A helical minibinder against a DUF551 domain-containing protein

Target, a DUF551 domain-containing protein from Gammaproteobacteria: MTTPETIQDIEIYAKNLKLADIRSWLESCFTSVETAQSGKVVHDLILDGNIPLMIVENAVGKAWTSIWFKSPHTPWSDDRECARSLQSFAGCRVRANAAPWSDGEDMDEWWQVTESGEESTVSWPNAG

Starting binder, 73 residues: MSREELLRRLFEKLIRMFFRLLRLMFLLFKNNFYDDGDDDDGDAIPVLFELLLSKFRFLYELFEELRRELERR

Co-folded model of the target and the binder:
Amino acid sequence: MTTPETIQDIEIYAKNLKLADIRSWLESCFTSVETAQSGKVVHDLILDGNIPLMIVENAVGKAWTSIWFKSPHTPWSDDRECARSLQSFAGCRVRANAAPWSDGEDMDEWWQVTESGEESTVSWPNAG
Amino acid sequence: MSREELLRRLFEKLIRMFFRLLRLMFLLFKNNFYDDGDDDDGDAIPVLFELLLSKFRFLYELFEELRRELERR
């Protein structure tokens, strides 16, 4: 590996998912899940001793929880793989940034996997 | 990998992360400040600030990596 290790991240948004369910999913993906700091809606965790994770409940209105892995050392190669993992585990709707490189992407366009596993791009926020 | 290609990849990654930050800011702004609906939390602004500051710090560290690589000769 001759390329400098760049700071990379994985970021997804889960709809109507409780913190306890997120923690259960994380325990299925990582060996250890430790809380570093926890407030009312912002939770900082450390996974496997060295992967910082920030969970923000109500990040986009009351329905959406932001889950942000501040490390490239996750089991997923991109946001969408991570989103699929959570959807498969919990059956929840998950959104992520659209695949950005090959397009003149609209600022409102996001990638989504639904509760039933259907994948699409959606406008977020839509009118409401 | 050539130095030019490495720098191009770092710069593209910086630009990509910057656009992701902008998209998040637009989403949060529209949802919490622009929306006519009255579903707001009194705590929304502190949460937005925490998330955005963390994102800015992450972007800053990527910028520092690029700067460090540019200073290599």

The site combined a set of target strands with their neighbouring loops. On the binder's first helix, Arg20, Arg23 and Lys30 met the target's Asp79, Asn97 and Asp108, respectively, while Leu27 lay among the target's Val60, Trp110, Trp124 and Pro125. The second helix crossed the target's Met54 and Trp68, its Lys55 pairing with the target's Glu11.

All structures and binding outcomes here were predicted by computer from a modelled interface, not measured. Each mutant was compared with the parent sequence, meaning the best design up to that point.

1. With E12A and F58H, the modelled interface was essentially unchanged, and the parent sequence was kept. Binder position 12 had no lasting contact in either form. Phe58 had rested against the target's Asp9, Trp68 and Lys70; histidine stayed against Trp68 and hydrogen-bonded to Asp9. The binder's Arg16 and Ser54 also gained hydrogen bonds, so new polar contacts may have balanced lost packing.

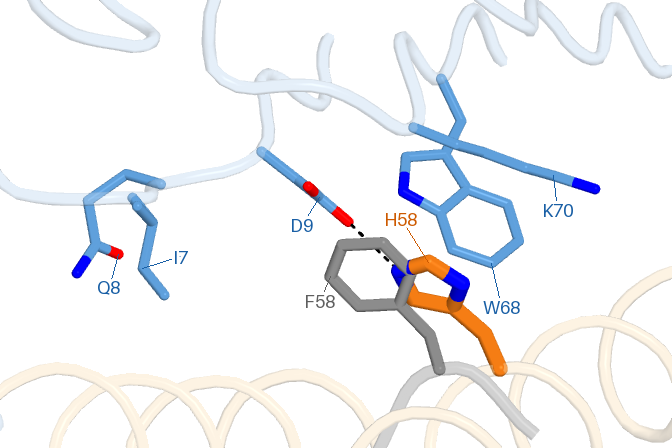
F58H near the target's Asp9, Trp68 and Lys70, with the old side chain gray, the new one orange and target residues blue. Throughout, dashed lines are the polar contacts of just the one model drawn; some don't hold up in repeat predictions, and the text doesn't count them.

2. The substitutions M1N and V47F made no appreciable difference and were dropped. Binder residue 1 did not engage the target before or after. Val47 had touched the target's Val41, and the larger phenylalanine reached Val42 as well, but the added nonpolar contact brought no net benefit.

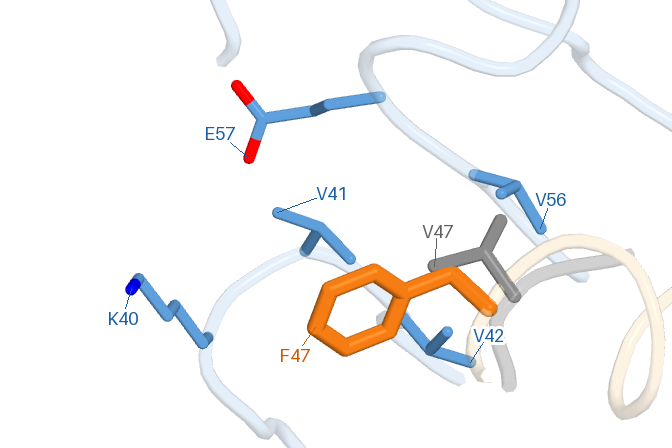
V47F beside the target's Val41 and Val42.

3. R23Y caused the modelled interface to deteriorate, and arginine was retained. Arg23 had lain against the target's Met107 and hydrogen-bonded to Asn97 and the backbone of Met107 and Glu109. The mutant could not be placed reliably, so its contacts were unknown. Probably a tyrosine hydroxyl could not replace a guanidinium group, which can donate to several acceptors at once.

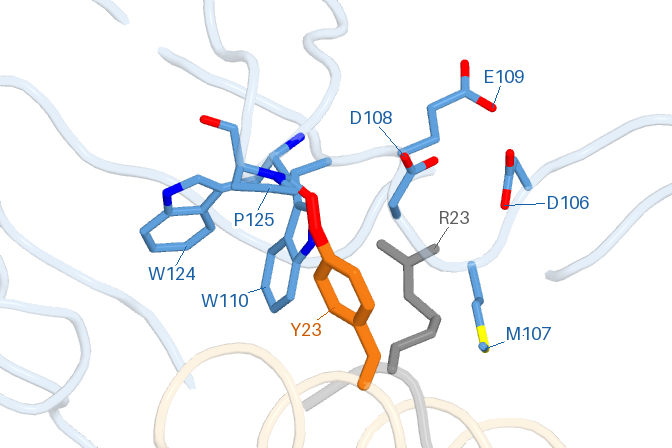
R23Y with the target's Met107, Glu109 and Trp110.

4. When R9L and L62A were introduced, the modelled interface improved greatly, and this mutant became the parent sequence. Binder position 9 made no persistent contact with either side chain, and Leu62 had only grazed the target's Ile7, a contact that alanine lacked. These contacts did not explain the gain, and neither substitution could be credited alone.

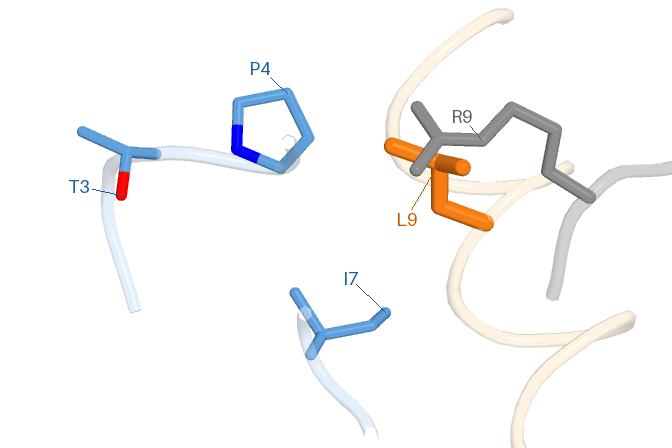
R9L with the target's Thr3, Pro4 and Ile7.

5. F19Y with K55I brought a severe deterioration, and both were discarded. Phe19 had packed against the target's Trp101, while Lys55 had formed a salt bridge with the target's Glu11 and leaned on Trp68. No dependable binding geometry emerged for the mutant. Isoleucine cannot pair with a carboxylate, which offered a likely cause, although the added hydroxyl at position 19 might also have contributed.

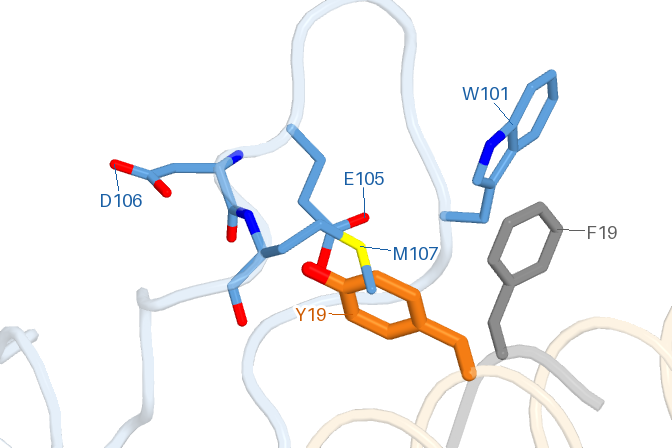
F19Y near the target's Trp101 and Met107, with the mutant laid onto the earlier design's pose.

6. After F26R, the modelled interface stood about level with that of the parent sequence, which was kept. Phe26 had contacted the target's Met107 and Asp108. Arginine preserved the methionine contact and formed a salt bridge with the aspartate, apparently an even exchange for the aromatic ring in this background.

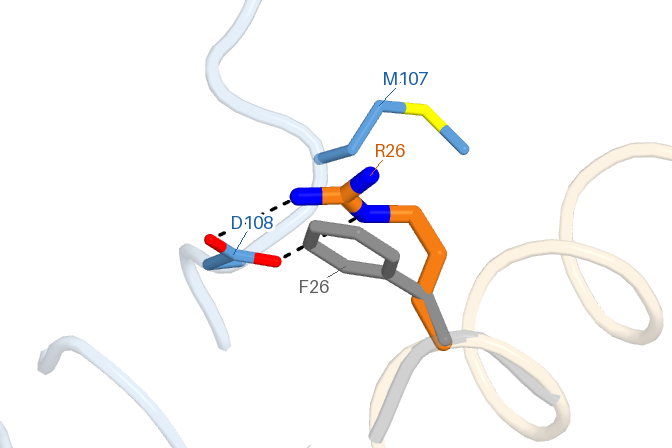
F26R beside the target's Met107 and Asp108.

7. The L51V mutant had a poorer modelled interface and was set aside. Both side chains touched the target's Val56, so no lost partner accounted for the deterioration. Valine is shorter and less favourable in a helix than leucine, and may have filled the space less well.

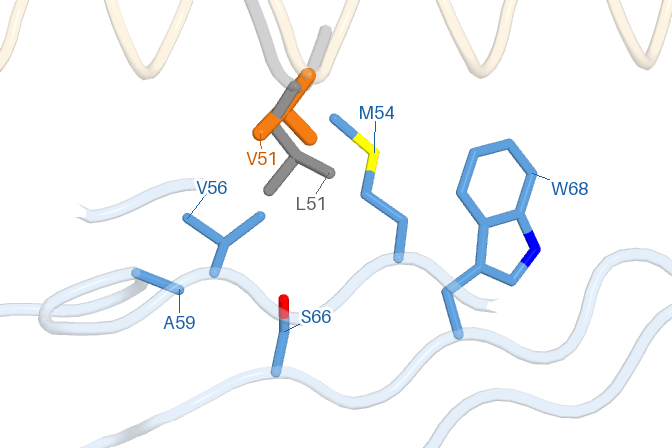
L51V among the target's Met54, Val56 and Trp68.

8. With F26R and K55Q together, the modelled interface deteriorated sharply, and the parent sequence stood. Arg26 again paired with the target's Asp108. Gln55 stayed on the target's Trp68 and hydrogen-bonded to Lys70, but the salt bridge to Glu11 was gone. The binder shifted, and its Arg23 lost hold of the target's Trp110 and the backbone of Met107 and Glu109. Since F26R alone had been neutral, removal of the charge at position 55 was the probable cause.

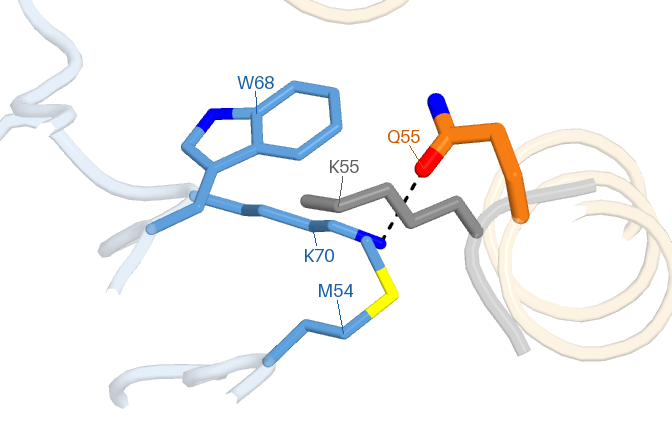
K55Q near the target's Met54, Trp68 and Lys70, with the old binder laid onto the new pose.

9. D39N left the modelled interface much as it was and was not adopted. Asp39, in the binder's connecting loop, had formed a salt bridge with the target's Lys62, whereas asparagine found no steady partner. That ion pair seemed to contribute little, as is common for charges on flexible loops.

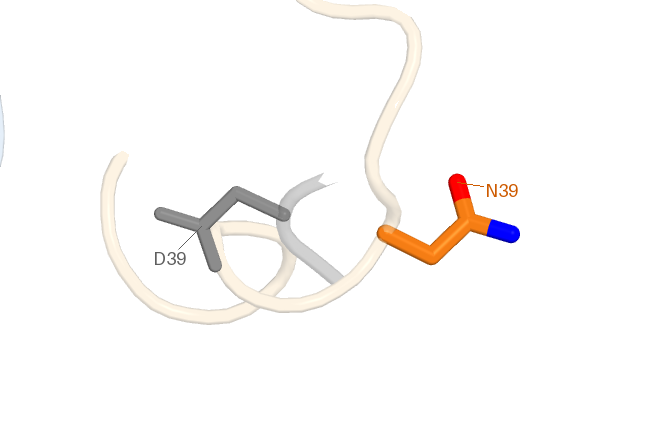
D39N, with the old binder laid onto the new pose and no target residue close enough to be drawn.

10. Combining K13D with K55L made the modelled interface deteriorate markedly, so both lysines stayed. Lys13 had rested on the target's Gln8, and Lys55 had engaged the target's Glu11 and Trp68. The mutant's placement was too uncertain to assign contacts. Loss of the Glu11 salt bridge again fitted the result, though an effect of the new aspartate could not be excluded.

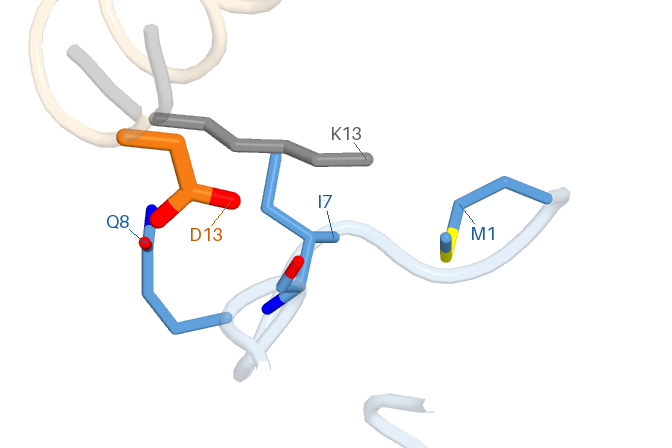
K13D near the target's Ile7 and Gln8, with the mutant laid onto the earlier design's pose.

11. N32Y and A44I improved the modelled interface and were both carried into the parent sequence. Neither original residue had engaged the target consistently. Nor did Tyr32 in this model, and Ile44 only brushed the target's Asn58. Elsewhere, the binder's Leu22 gained contact with the target's Met107, but its Arg23 lost a hydrogen bond to that residue's backbone and its Glu50 approached the target's like-charged Asp44. These mixed changes gave no clear explanation.

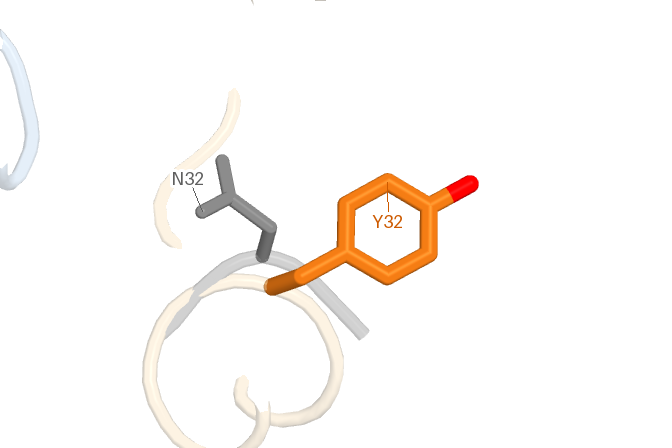
N32Y, with no target residue near enough to be drawn.

12. The pair F26R and L51T neither improved nor worsened the modelled interface, and the parent sequence remained. Arg26 traded the phenylalanine's contact with the target's Met107 for a salt bridge to Asp108. Thr51 touched the target's Met54 as well as Val56, the leucine's partner. The two substitutions could have been individually neutral or could have cancelled.

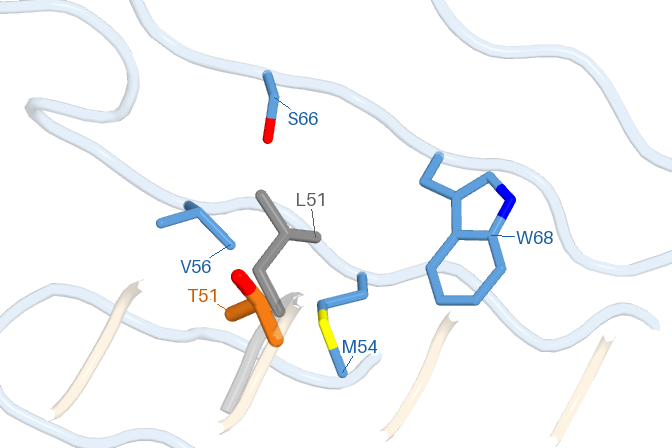
L51T among the target's Met54, Val56 and Trp68.

13. On substitution with V47M and S54I, the modelled interface deteriorated greatly, and the mutant was rejected. Met47 scarcely reached the target's Val41, against which valine had packed. Ile54 kept the serine's target partners, Met54 and Trp68, while the binder's Glu50 lost its packing. Looser contact at position 47 or crowding at position 54 was plausible, but the two were not separated.

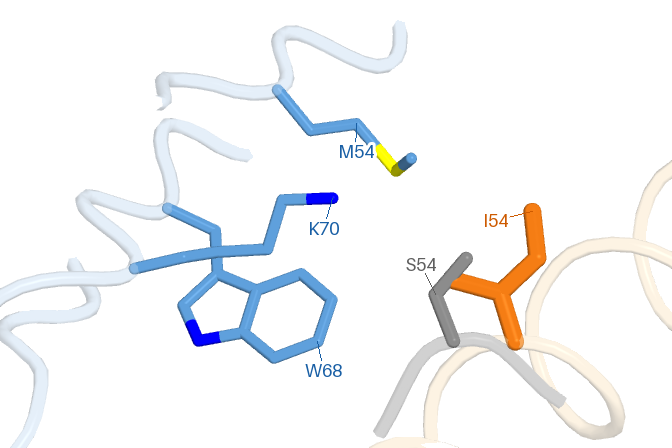
S54I beside the target's Met54, Trp68 and Lys70.

14. K13E had little effect on the modelled interface and was not retained. Glutamate lay against the target's Gln8 just as lysine had. Tolerance of a charge reversal suggested that this contact did not depend on charge, and pointed further towards K55L as the main liability in mutant 10.

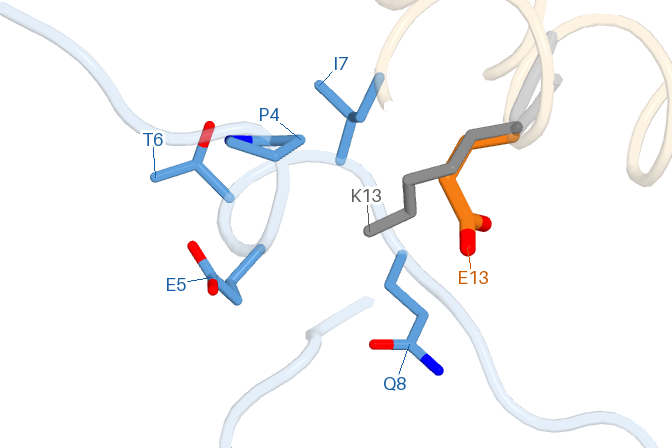
K13E near the target's Ile7 and Gln8.

15. F26R, now made alone in the parent sequence carrying Tyr32 and Ile44, improved the modelled interface and was kept. Phe26 had touched only the target's Met107; arginine lay along Met107 and Asp108 and formed a salt bridge with the latter. The binder's Lys13 and Phe58 also gained contacts with the target's Ile7, and its Leu51 with the target's Trp68. The same salt bridge had brought no gain in mutant 6, so the benefit appeared to depend on background. By comparison, L51T had probably offset it in mutant 12.

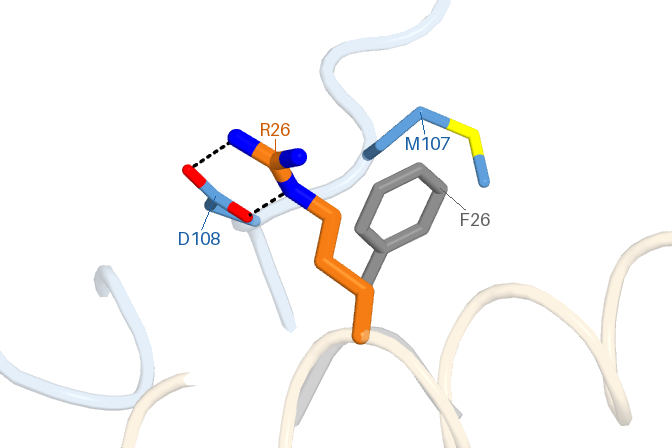
F26R with the target's Met107 and Asp108.

16. With R20M and L27F, the modelled interface deteriorated steeply, and neither was carried forward. Arg20 had formed salt bridges with the target's Asp9, Glu11 and Asp79; methionine offered only packing, against Glu11, Asn97 and Trp110. Phe27 kept most of the leucine's target partners but exchanged Pro125 for Tyr13. Meanwhile, the binder's Leu24 lost its contact with Tyr13, and its Lys30 lost the salt bridge to the target's Asp108. An acidic cluster deprived of its partner, an oversized ring, or both could have been responsible.

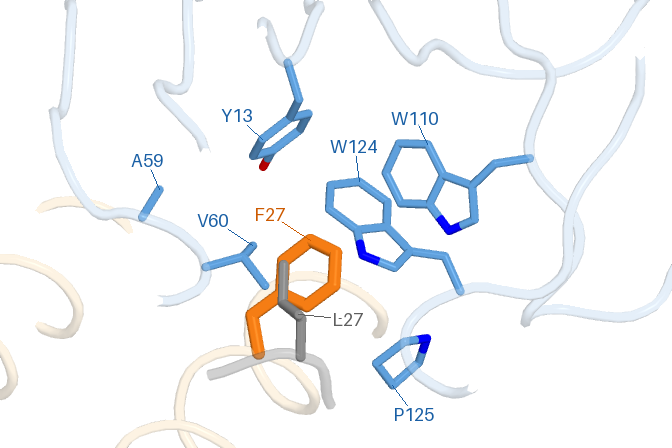
L27F among the target's Tyr13, Val60, Trp110 and Trp124, with the old binder laid onto the new pose.

The best design was mutant 15, carrying R9L, F26R, N32Y, A44I and L62A. Its modelled interface was greatly improved over the start and was predicted with confidence.

Final sequence: MSREELLRLLFEKLIRMFFRLLRLMRLLFKNYFYDDGDDDDGDIIPVLFELLLSKFRFLYEAFEELRRELERR

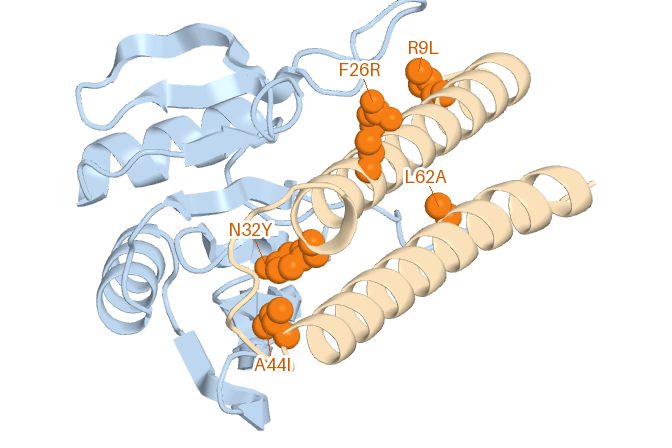
The whole final complex, with the target pale blue, the binder pale orange and the side chains that differ from the start as orange spheres.

The predictions favoured a binder that met this target's acidic residues with long, positively charged side chains. The strongest case was the binder's Lys55, opposite the target's Glu11: every mutant that replaced it deteriorated greatly, although each carried a second substitution. Binder position 23 favoured arginine over tyrosine for a site rich in backbone hydrogen-bond acceptors. The binder's Arg20 served the target's Asp9, Glu11 and Asp79, while its Lys30 and Arg26 paired with the target's Asp108, Arg26 helping only in the later background.

For the nonpolar contacts, the predictions favoured keeping binder Leu27 against the target's Val60, Trp110 and Trp124, and binder Leu51 against the target's Val56. In the final model, the binder's Tyr32 also hydrogen-bonded to the target backbone at Asn58, Ala59 and Gly61, although its benefit was seen only together with Ile44, just as Leu9 and Ala62 were tested only as a pair. Charge mattered little at binder positions 13 and 39. The changes to avoid, on these predictions, were removing the charge at 23 or 55, shortening Leu51, and the combinations V47M with S54I and R20M with L27F.